Interviewer: The target is a ricin B lectin domain-containing protein from Pseudonocardiaceae.

Target sequence: MVGSRVKKVAAVLGAAALAAGGVAGSAASAEPGAEAVGFMLAANLNNRCLNIADANPYRGAMAHMWDCGGWAQQRWSWRGEQLVTDLDGGQCLDVRGANGDTGAAVGLYDCIDQPQQHWYWQGSELRNRINGKCLTVLAGNWWNGAAVVMWECVGAADQQWHTT

Starting minibinder: MLHIHEFFDYKGKISKKDIKKMKKELKKLLKKYKKKLKGRLNYKLSDESLNIEITDPNISDENGDKYSPETIELQIEINKIFKKYF

The predicted pose of the binder on its target:
Amino acid sequence: MVGSRVKKVAAVLGAAALAAGGVAGSAASAEPGAEAVGFMLAANLNNRCLNIADANPYRGAMAHMWDCGGWAQQRWSWRGEQLVTDLDGGQCLDVRGANGDTGAAVGLYDCIDQPQQHWYWQGSELRNRINGKCLTVLAGNWWNGAAVVMWECVGAADQQWHTT
Amino acid sequence: MLHIHEFFDYKGKISKKDIKKMKKELKKLLKKYKKKLKGRLNYKLSDESLNIEITDPNISDENGDKYSPETIELQIEINKIFKKYF
Repeated sequence: MVGSRVKKVAAVLGAAALAAGGVAGSAASAEPGAEAVGFMLAANLNNRCLNIADANPYRGAMAHMWDCGGWAQQRWSWRGEQLVTDLDGGQCLDVRGANGDTGAAVGLYDCIDQPQQHWYWQGSELRNRINGKCLTVLAGNWWNGAAVVMWECVGAADQQWHTT
Repeated sequence: MLHIHEFFDYKGKISKKDIKKMKKELKKLLKKYKKKLKGRLNYKLSDESLNIEITDPNISDENGDKYSPETIELQIEINKIFKKYF
């Protein structure tokens, strides 16, 4: 099964290769010249989406939860382990201040290749390299505008995510 | 400065009697936290919805990179109240 080995390579490069499979052969391949539309990240808690508040494209913008609407402020693409927003300027999802503590806020910052912008899957958990903690809907709050934070991974639905 | 803006729409989701009870609990909680957050909590509480706006006053860092314990506590306590009714 070619897919198994390719999937492993794509998974190792998956964080990077959501941008085209990990080999810089884009010039040779004719299709899929269609740019992949950025994916949304929905919490298993309630299928609401990670959203950049007010569609603010600038550094310091806050991430929170909102009904999924397919808008640029809810769409992400992998660049290596970085999650790049579809908002203008292409900033990265970032643990604010590189703060390793429980309760650290999450938002946009200039894309810099540092651990606070490196995200990886562990099962359905989306974890950050800065602290090994889980992206979490604060307190499991299931309504629009709920804050997202870094929190100890405890296996609860408010720390479980899926792409959609 | 960390900012939370929340909206919970409960129009038609619970009885008028339960809305009255829930609002009483929420008012008590929100008044307490308006003091604890030194006025950086604003809210609109009605028979149909709760709107909350928090500007987190992380005293140790003017730009704030972590939600304060008071902000986290408020969010947990709102959840506890809502779980009684929803």

Designer: All structures and binding outcomes here come from computed predictions, not measurements.

Interviewer: Is the binder with p.Leu2Ala and p.Ile4Tyr predicted to bind more strongly?

Designer: No, it is predicted to bind far more weakly. The binder's loop residue Leu2 only grazes the target's Met62, while Ile4, in the first strand, rests against the target's Ala147. The candidate has no reliable docking position. Tyrosine may be too bulky there, but the two effects can't be separated. The starting design remains the parent sequence.

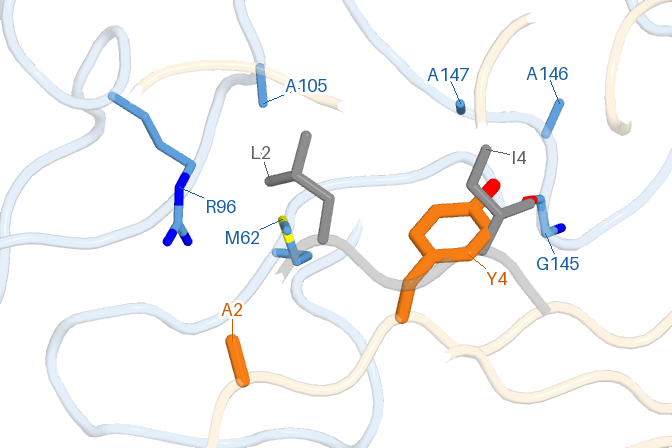
p.Leu2Ala and p.Ile4Tyr near target Met62 and Ala147, with old side chains gray, new ones orange and target residues blue. In every panel, a dashed line is a polar contact in that particular model; a bond that most other predictions lack is treated as absent in the text.

Interviewer: Would p.Lys66Asn with p.Gln75Glu be worth keeping?

Designer: No, predicted binding declines, and the placement becomes uncertain. The binder's loop residue Lys66 forms a salt bridge with the target's Asp101, and Gln75, in the second helix, hydrogen-bonds to the target's Asn141. Asparagine lacks lysine's positive charge and glutamate lacks glutamine's hydrogen-bond donor, so either could be responsible.

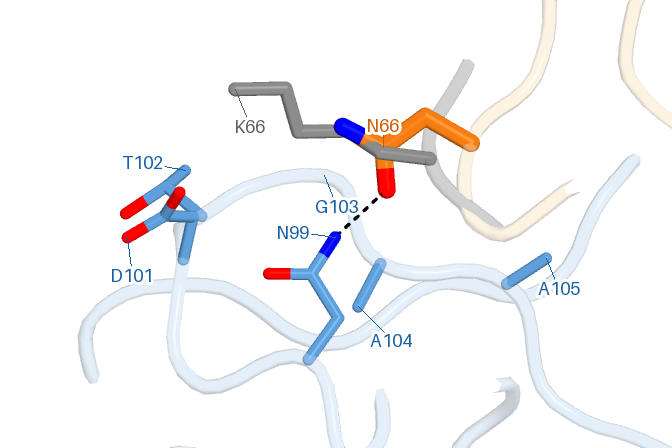
p.Lys66Asn near target Asp101, Gly103 and Ala104.

Interviewer: I'm worried p.Lys32Glu might wreck binding. Should I be?

Designer: Yes, binding is predicted to worsen. Neither side chain at this first-helix position touches the target consistently. Elsewhere, the binder's Ile59 and Asn79 gain contacts, while Ile4 and Phe8 each lose one and Tyr67 loses its backbone hydrogen bond to the target's Gly103. The contacts don't explain how a distant charge reversal does that.

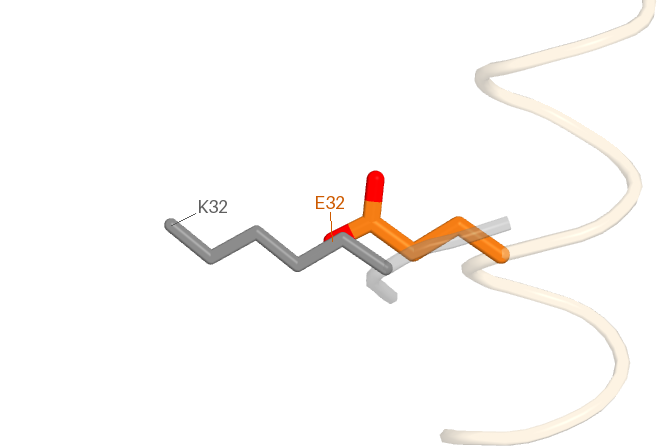
p.Lys32Glu, with no target residue close enough to draw.

Interviewer: Is the candidate with p.Lys66Arg and p.Gln75His expected to bind more strongly?

Designer: No, it is expected to bind much more weakly, with no dependable fit. Arginine keeps the charge that pairs with the target's Asp101, though its tip is broader, and histidine is shorter and stiffer than glutamine. Geometry may matter as well as charge, but I can't say at which position.

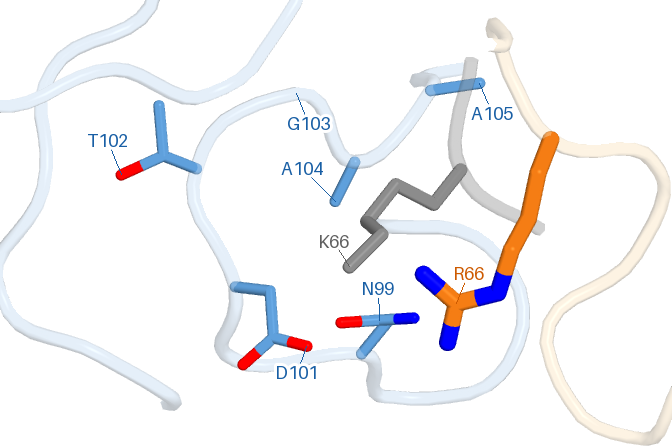
p.Lys66Arg, overlaid on the parent sequence's pose, near target Asp101, Gly103 and Ala104.

Interviewer: If we adopt p.Glu6His and p.Asn79Phe, does binding benefit?

Designer: No, predicted binding falls sharply, and the complex is unresolved. The binder's Glu6, in the first strand, hydrogen-bonds to the target's Trp143. Its Asn79, in the second helix, bonds to the target's Asn141 and Ala139 backbone. Phenylalanine's side chain can't make those bonds, and histidine may not substitute for glutamate, so both are suspects.

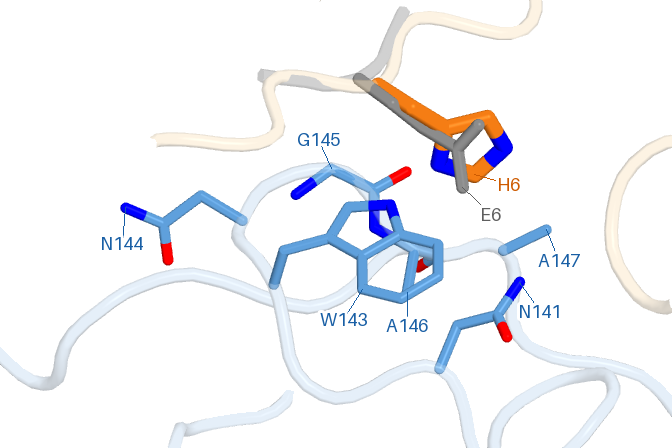
p.Glu6His, overlaid on the parent sequence's pose, near target Trp143, Gly145 and Ala146.

Interviewer: Should I worry about p.Gln75Trp?

Designer: Yes, binding is predicted to be far worse. Glutamine lies against the target's Leu138 while bonding to Asn141, whereas the tryptophan candidate finds no convincing position. The large, rigid ring probably doesn't fit a space suited to a slender polar side chain.

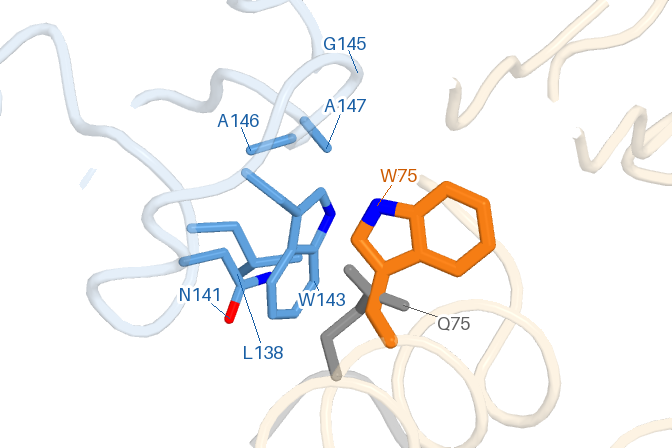
p.Gln75Trp near target Leu138, Asn141 and Trp143.

Interviewer: Is the p.Gln75Met candidate predicted to bind more strongly?

Designer: No, more weakly, though the predicted loss is smaller than with tryptophan. Methionine keeps the contact with the target's Leu138 but loses the hydrogen bond to Asn141, and the binder's Asn79 loses its bond to Asn141 too. The binder's Glu6 gains one to the target's Ala147 backbone, apparently without compensating. I infer that glutamine's amide matters as well as its shape.

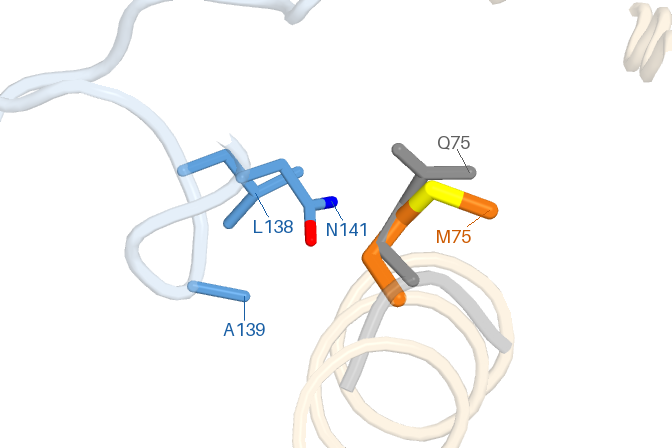
p.Gln75Met near target Leu138, Ala139 and Asn141.

Interviewer: Would p.Ile4Phe with p.Phe8Leu be worth adopting?

Designer: No, modelled binding declines steeply, leaving no trustworthy arrangement. Both sit in the binder's first strand, where Ile4 meets the target's Ala147 and Phe8 meets its Trp142 and Trp143. A ring at position 4 again accompanies a loss, but the smaller side chain at position 8 could contribute.

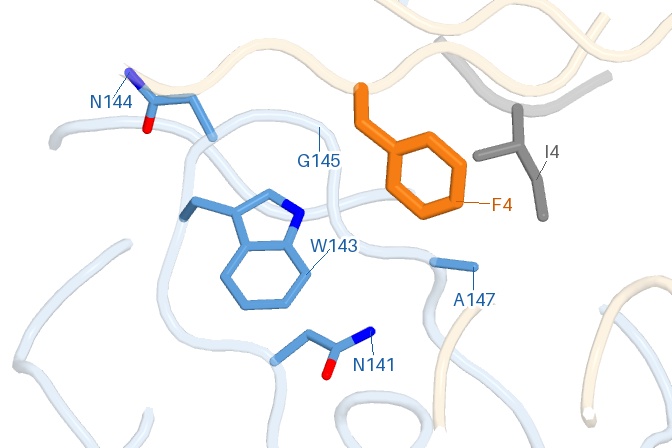
p.Ile4Phe, overlaid on the parent sequence's pose, near target Gly145 and Ala147.

Interviewer: Could p.Leu2Tyr with p.Ile72Leu wreck binding?

Designer: Yes, predicted binding is much worse, and the docking is unclear. The binder's Ile72, in the second helix, nestles against the target's Leu138 and Trp151. Leucine is similarly hydrophobic but branches differently, which might spoil that fit. So might a bulky tyrosine at the lightly engaged position 2.

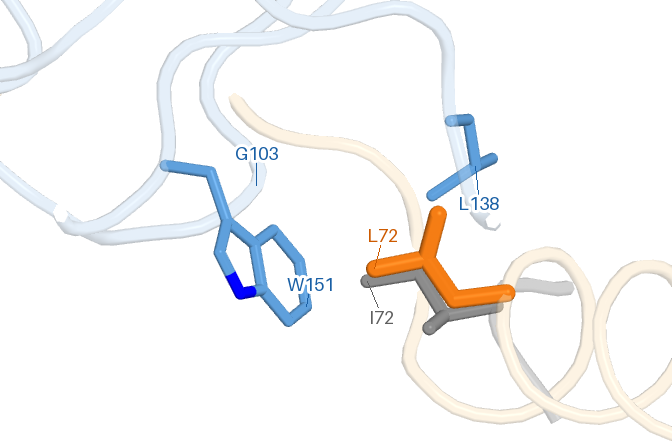
p.Ile72Leu, overlaid on the parent sequence's pose, near target Leu138 and Trp151.

Interviewer: Do p.Leu2Val and p.Asn79Asp give stronger predicted binding?

Designer: No, far weaker, with no settled pose. Valine trims a side chain that hardly reaches the target. Aspartate keeps asparagine's shape but adds charge and cannot donate a hydrogen bond, which may matter beside the target's Ala139 backbone and Asn141. That is plausible, though this pair doesn't isolate it.

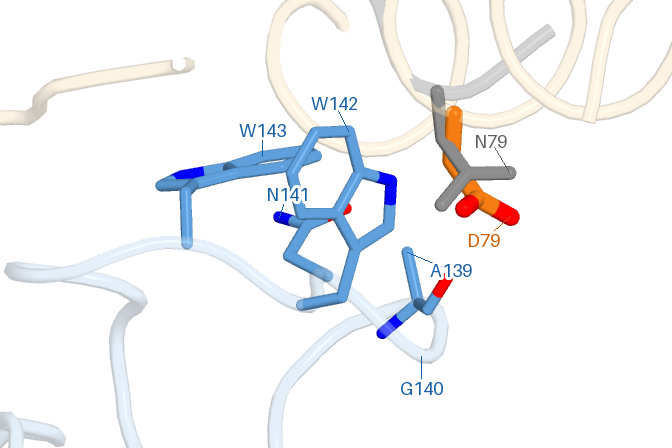
p.Asn79Asp near target Ala139, Asn141 and Trp143.

Interviewer: Is p.Ile4Arg worth keeping?

Designer: No, predicted binding drops heavily, and the binder can't be placed reliably. A long, charged side chain replaces a compact hydrophobic one against the target's Ala147. Alongside the tyrosine and phenylalanine candidates, this suggests a spot with little tolerance for larger residues.

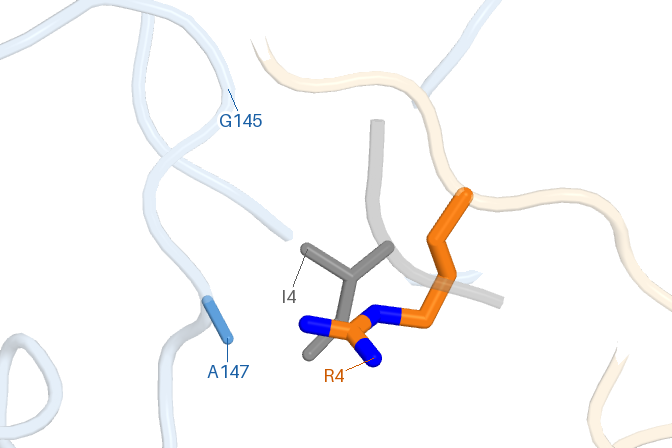
p.Ile4Arg near target Gly145 and Ala147.

Interviewer: I'm worried about p.Ile76Tyr. Should I be?

Designer: No, it is predicted to enhance binding. Ile76, in the binder's second helix, only brushes the target's Ala139, whereas tyrosine sits firmly against it. The longer side chain seems to fill unused space, outweighing a lost contact between the binder's Lys66 and the target's Gly103. This candidate becomes the parent sequence.

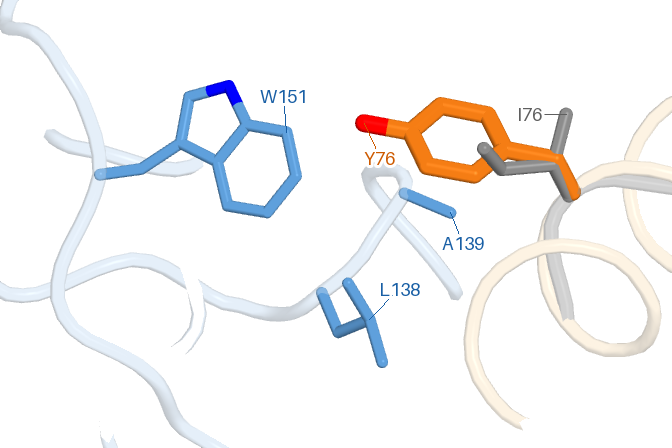
p.Ile76Tyr, with the earlier binder overlaid on the candidate's pose, near target Leu138, Ala139 and Trp151.

Interviewer: Are p.Phe7Leu and p.Tyr76Phe predicted to strengthen binding?

Designer: No, predicted binding is far weaker. The binder's Leu7, in the first strand, preserves the backbone hydrogen bond to the target's Asn144, and Phe76 touches both Ala139 and Leu138 on the target. The binder's Ile59 also gains contacts, but Leu2 leaves the target's Arg96 and Ala105, and Ile4 leaves Ala147. The strand may have shifted, though the local contacts don't reveal which mutation is responsible.

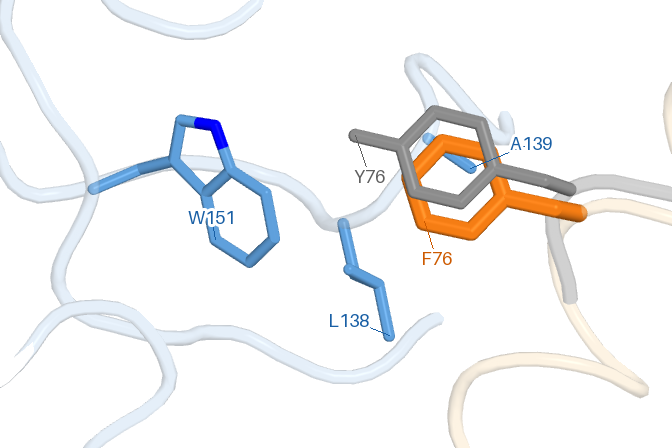
p.Tyr76Phe near target Leu138, Ala139 and Trp151.

Interviewer: Would adding p.Glu6Leu to the parent sequence pay off?

Designer: No, computed binding declines greatly. Leucine still touches the target's Gly145 but loses both the hydrogen bond and the packing with Trp143. The binder's Leu2 and Ile4 also lose contacts, while Ile59, Tyr67 and Gln75 gain some. Glutamate's bond to the tryptophan may help hold the strand in place.

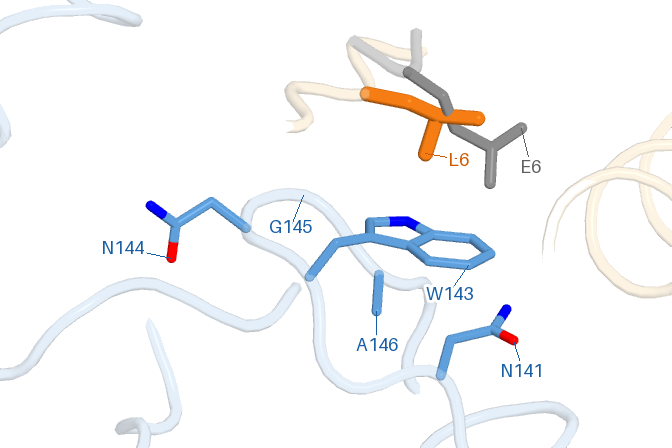
p.Glu6Leu near target Trp143, Gly145 and Ala146.

Interviewer: Is p.Glu6Arg cause for concern?

Designer: Yes, binding is predicted to worsen severely, with no credible pose. Glutamate can accept a hydrogen bond from the ring NH of the target's Trp143, whereas arginine's side chain is a donor of opposite charge. Together with the leucine and histidine candidates, this suggests that position 6 needs a well-placed acceptor.

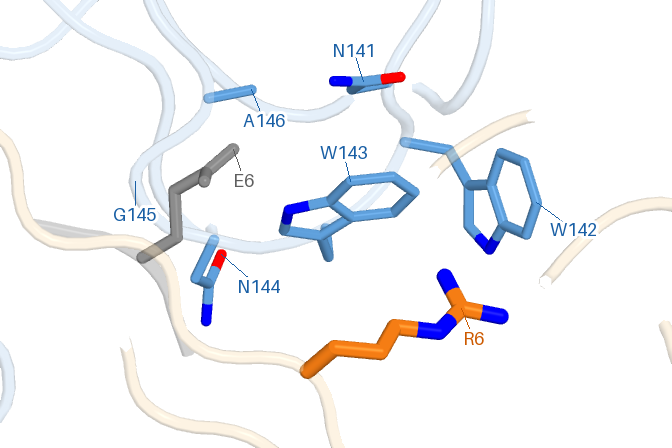
p.Glu6Arg, overlaid on the parent sequence's pose, near target Trp143, Asn144 and Gly145.

Interviewer: Is the candidate with p.Leu2Val and p.Phe8Ile predicted to bind more strongly?

Designer: Yes, it is predicted to bind far more strongly, and it becomes the parent sequence. The binder's Leu2 lies against the target's Met62, Arg96 and Ala105, while Val2 has no lasting contact. Ile8 keeps the target's Trp143 but gives up Trp142, and the binder's His3 now reaches the target's Met62. These contacts don't explain so large a gain. Both new residues are beta-branched and might steady the strand, but neither earns the credit alone. Valine also appears in the poor p.Asn79Asp candidate, so its context matters.

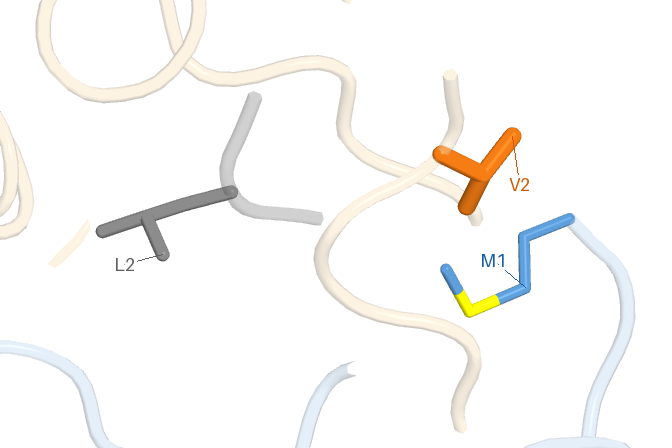
p.Leu2Val, with the earlier binder overlaid on the candidate's pose, near the target's Met1.

Interviewer: Which design comes out best overall?

Designer: The one carrying p.Leu2Val, p.Phe8Ile and p.Ile76Tyr. It has a confidently modelled interface and far better predicted binding than the start.

Its sequence is: MVHIHEFIDYKGKISKKDIKKMKKELKKLLKKYKKKLKGRLNYKLSDESLNIEITDPNISDENGDKYSPETIELQYEINKIFKKYF

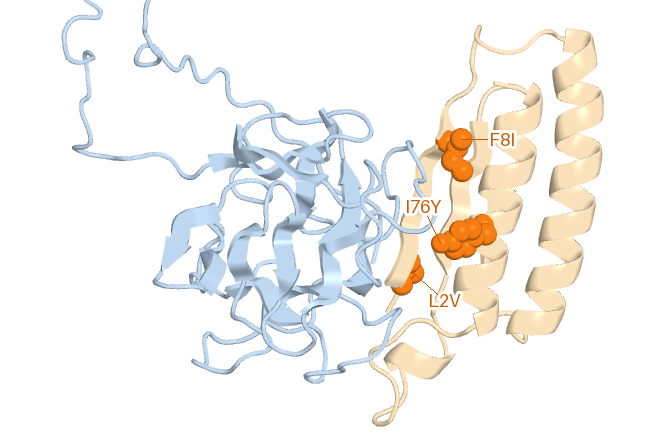
The final complex, with the target pale blue, the binder pale orange and side chains that differ from the start as orange spheres.

Interviewer: What does this target want from a binder?

Designer: The predictions favor hydrophobic packing around a few precise polar contacts. In the binder's first strand, that means compact Ile4 against the target's Ala147, an acceptor like Glu6 for Trp143, and a backbone bond from Phe7 to Asn144. Val2 and Ile8 are favored as a pair.

In the binder's loop, positively charged Lys66 pairs with the target's Asp101, Asp65 and Tyr67 make backbone bonds, and Tyr67's ring covers the target's Met62, Ala105, Ala147 and Val149, although none of these binder residues is varied alone.

In the second helix, the predictions favor the amides of Gln75 and Asn79 beside the target's Asn141, hydrophobic Ile72 against Leu138 and Trp151, and the larger Tyr76 against Ala139. The binder's Ile78, Phe82, Lys83 and Phe86 cover the target's Trp142 and Trp143.

The predictions argue against large or charged residues at binder position 4, replacing Glu6 or either amide, and assuming that a distant charge change like p.Lys32Glu is harmless.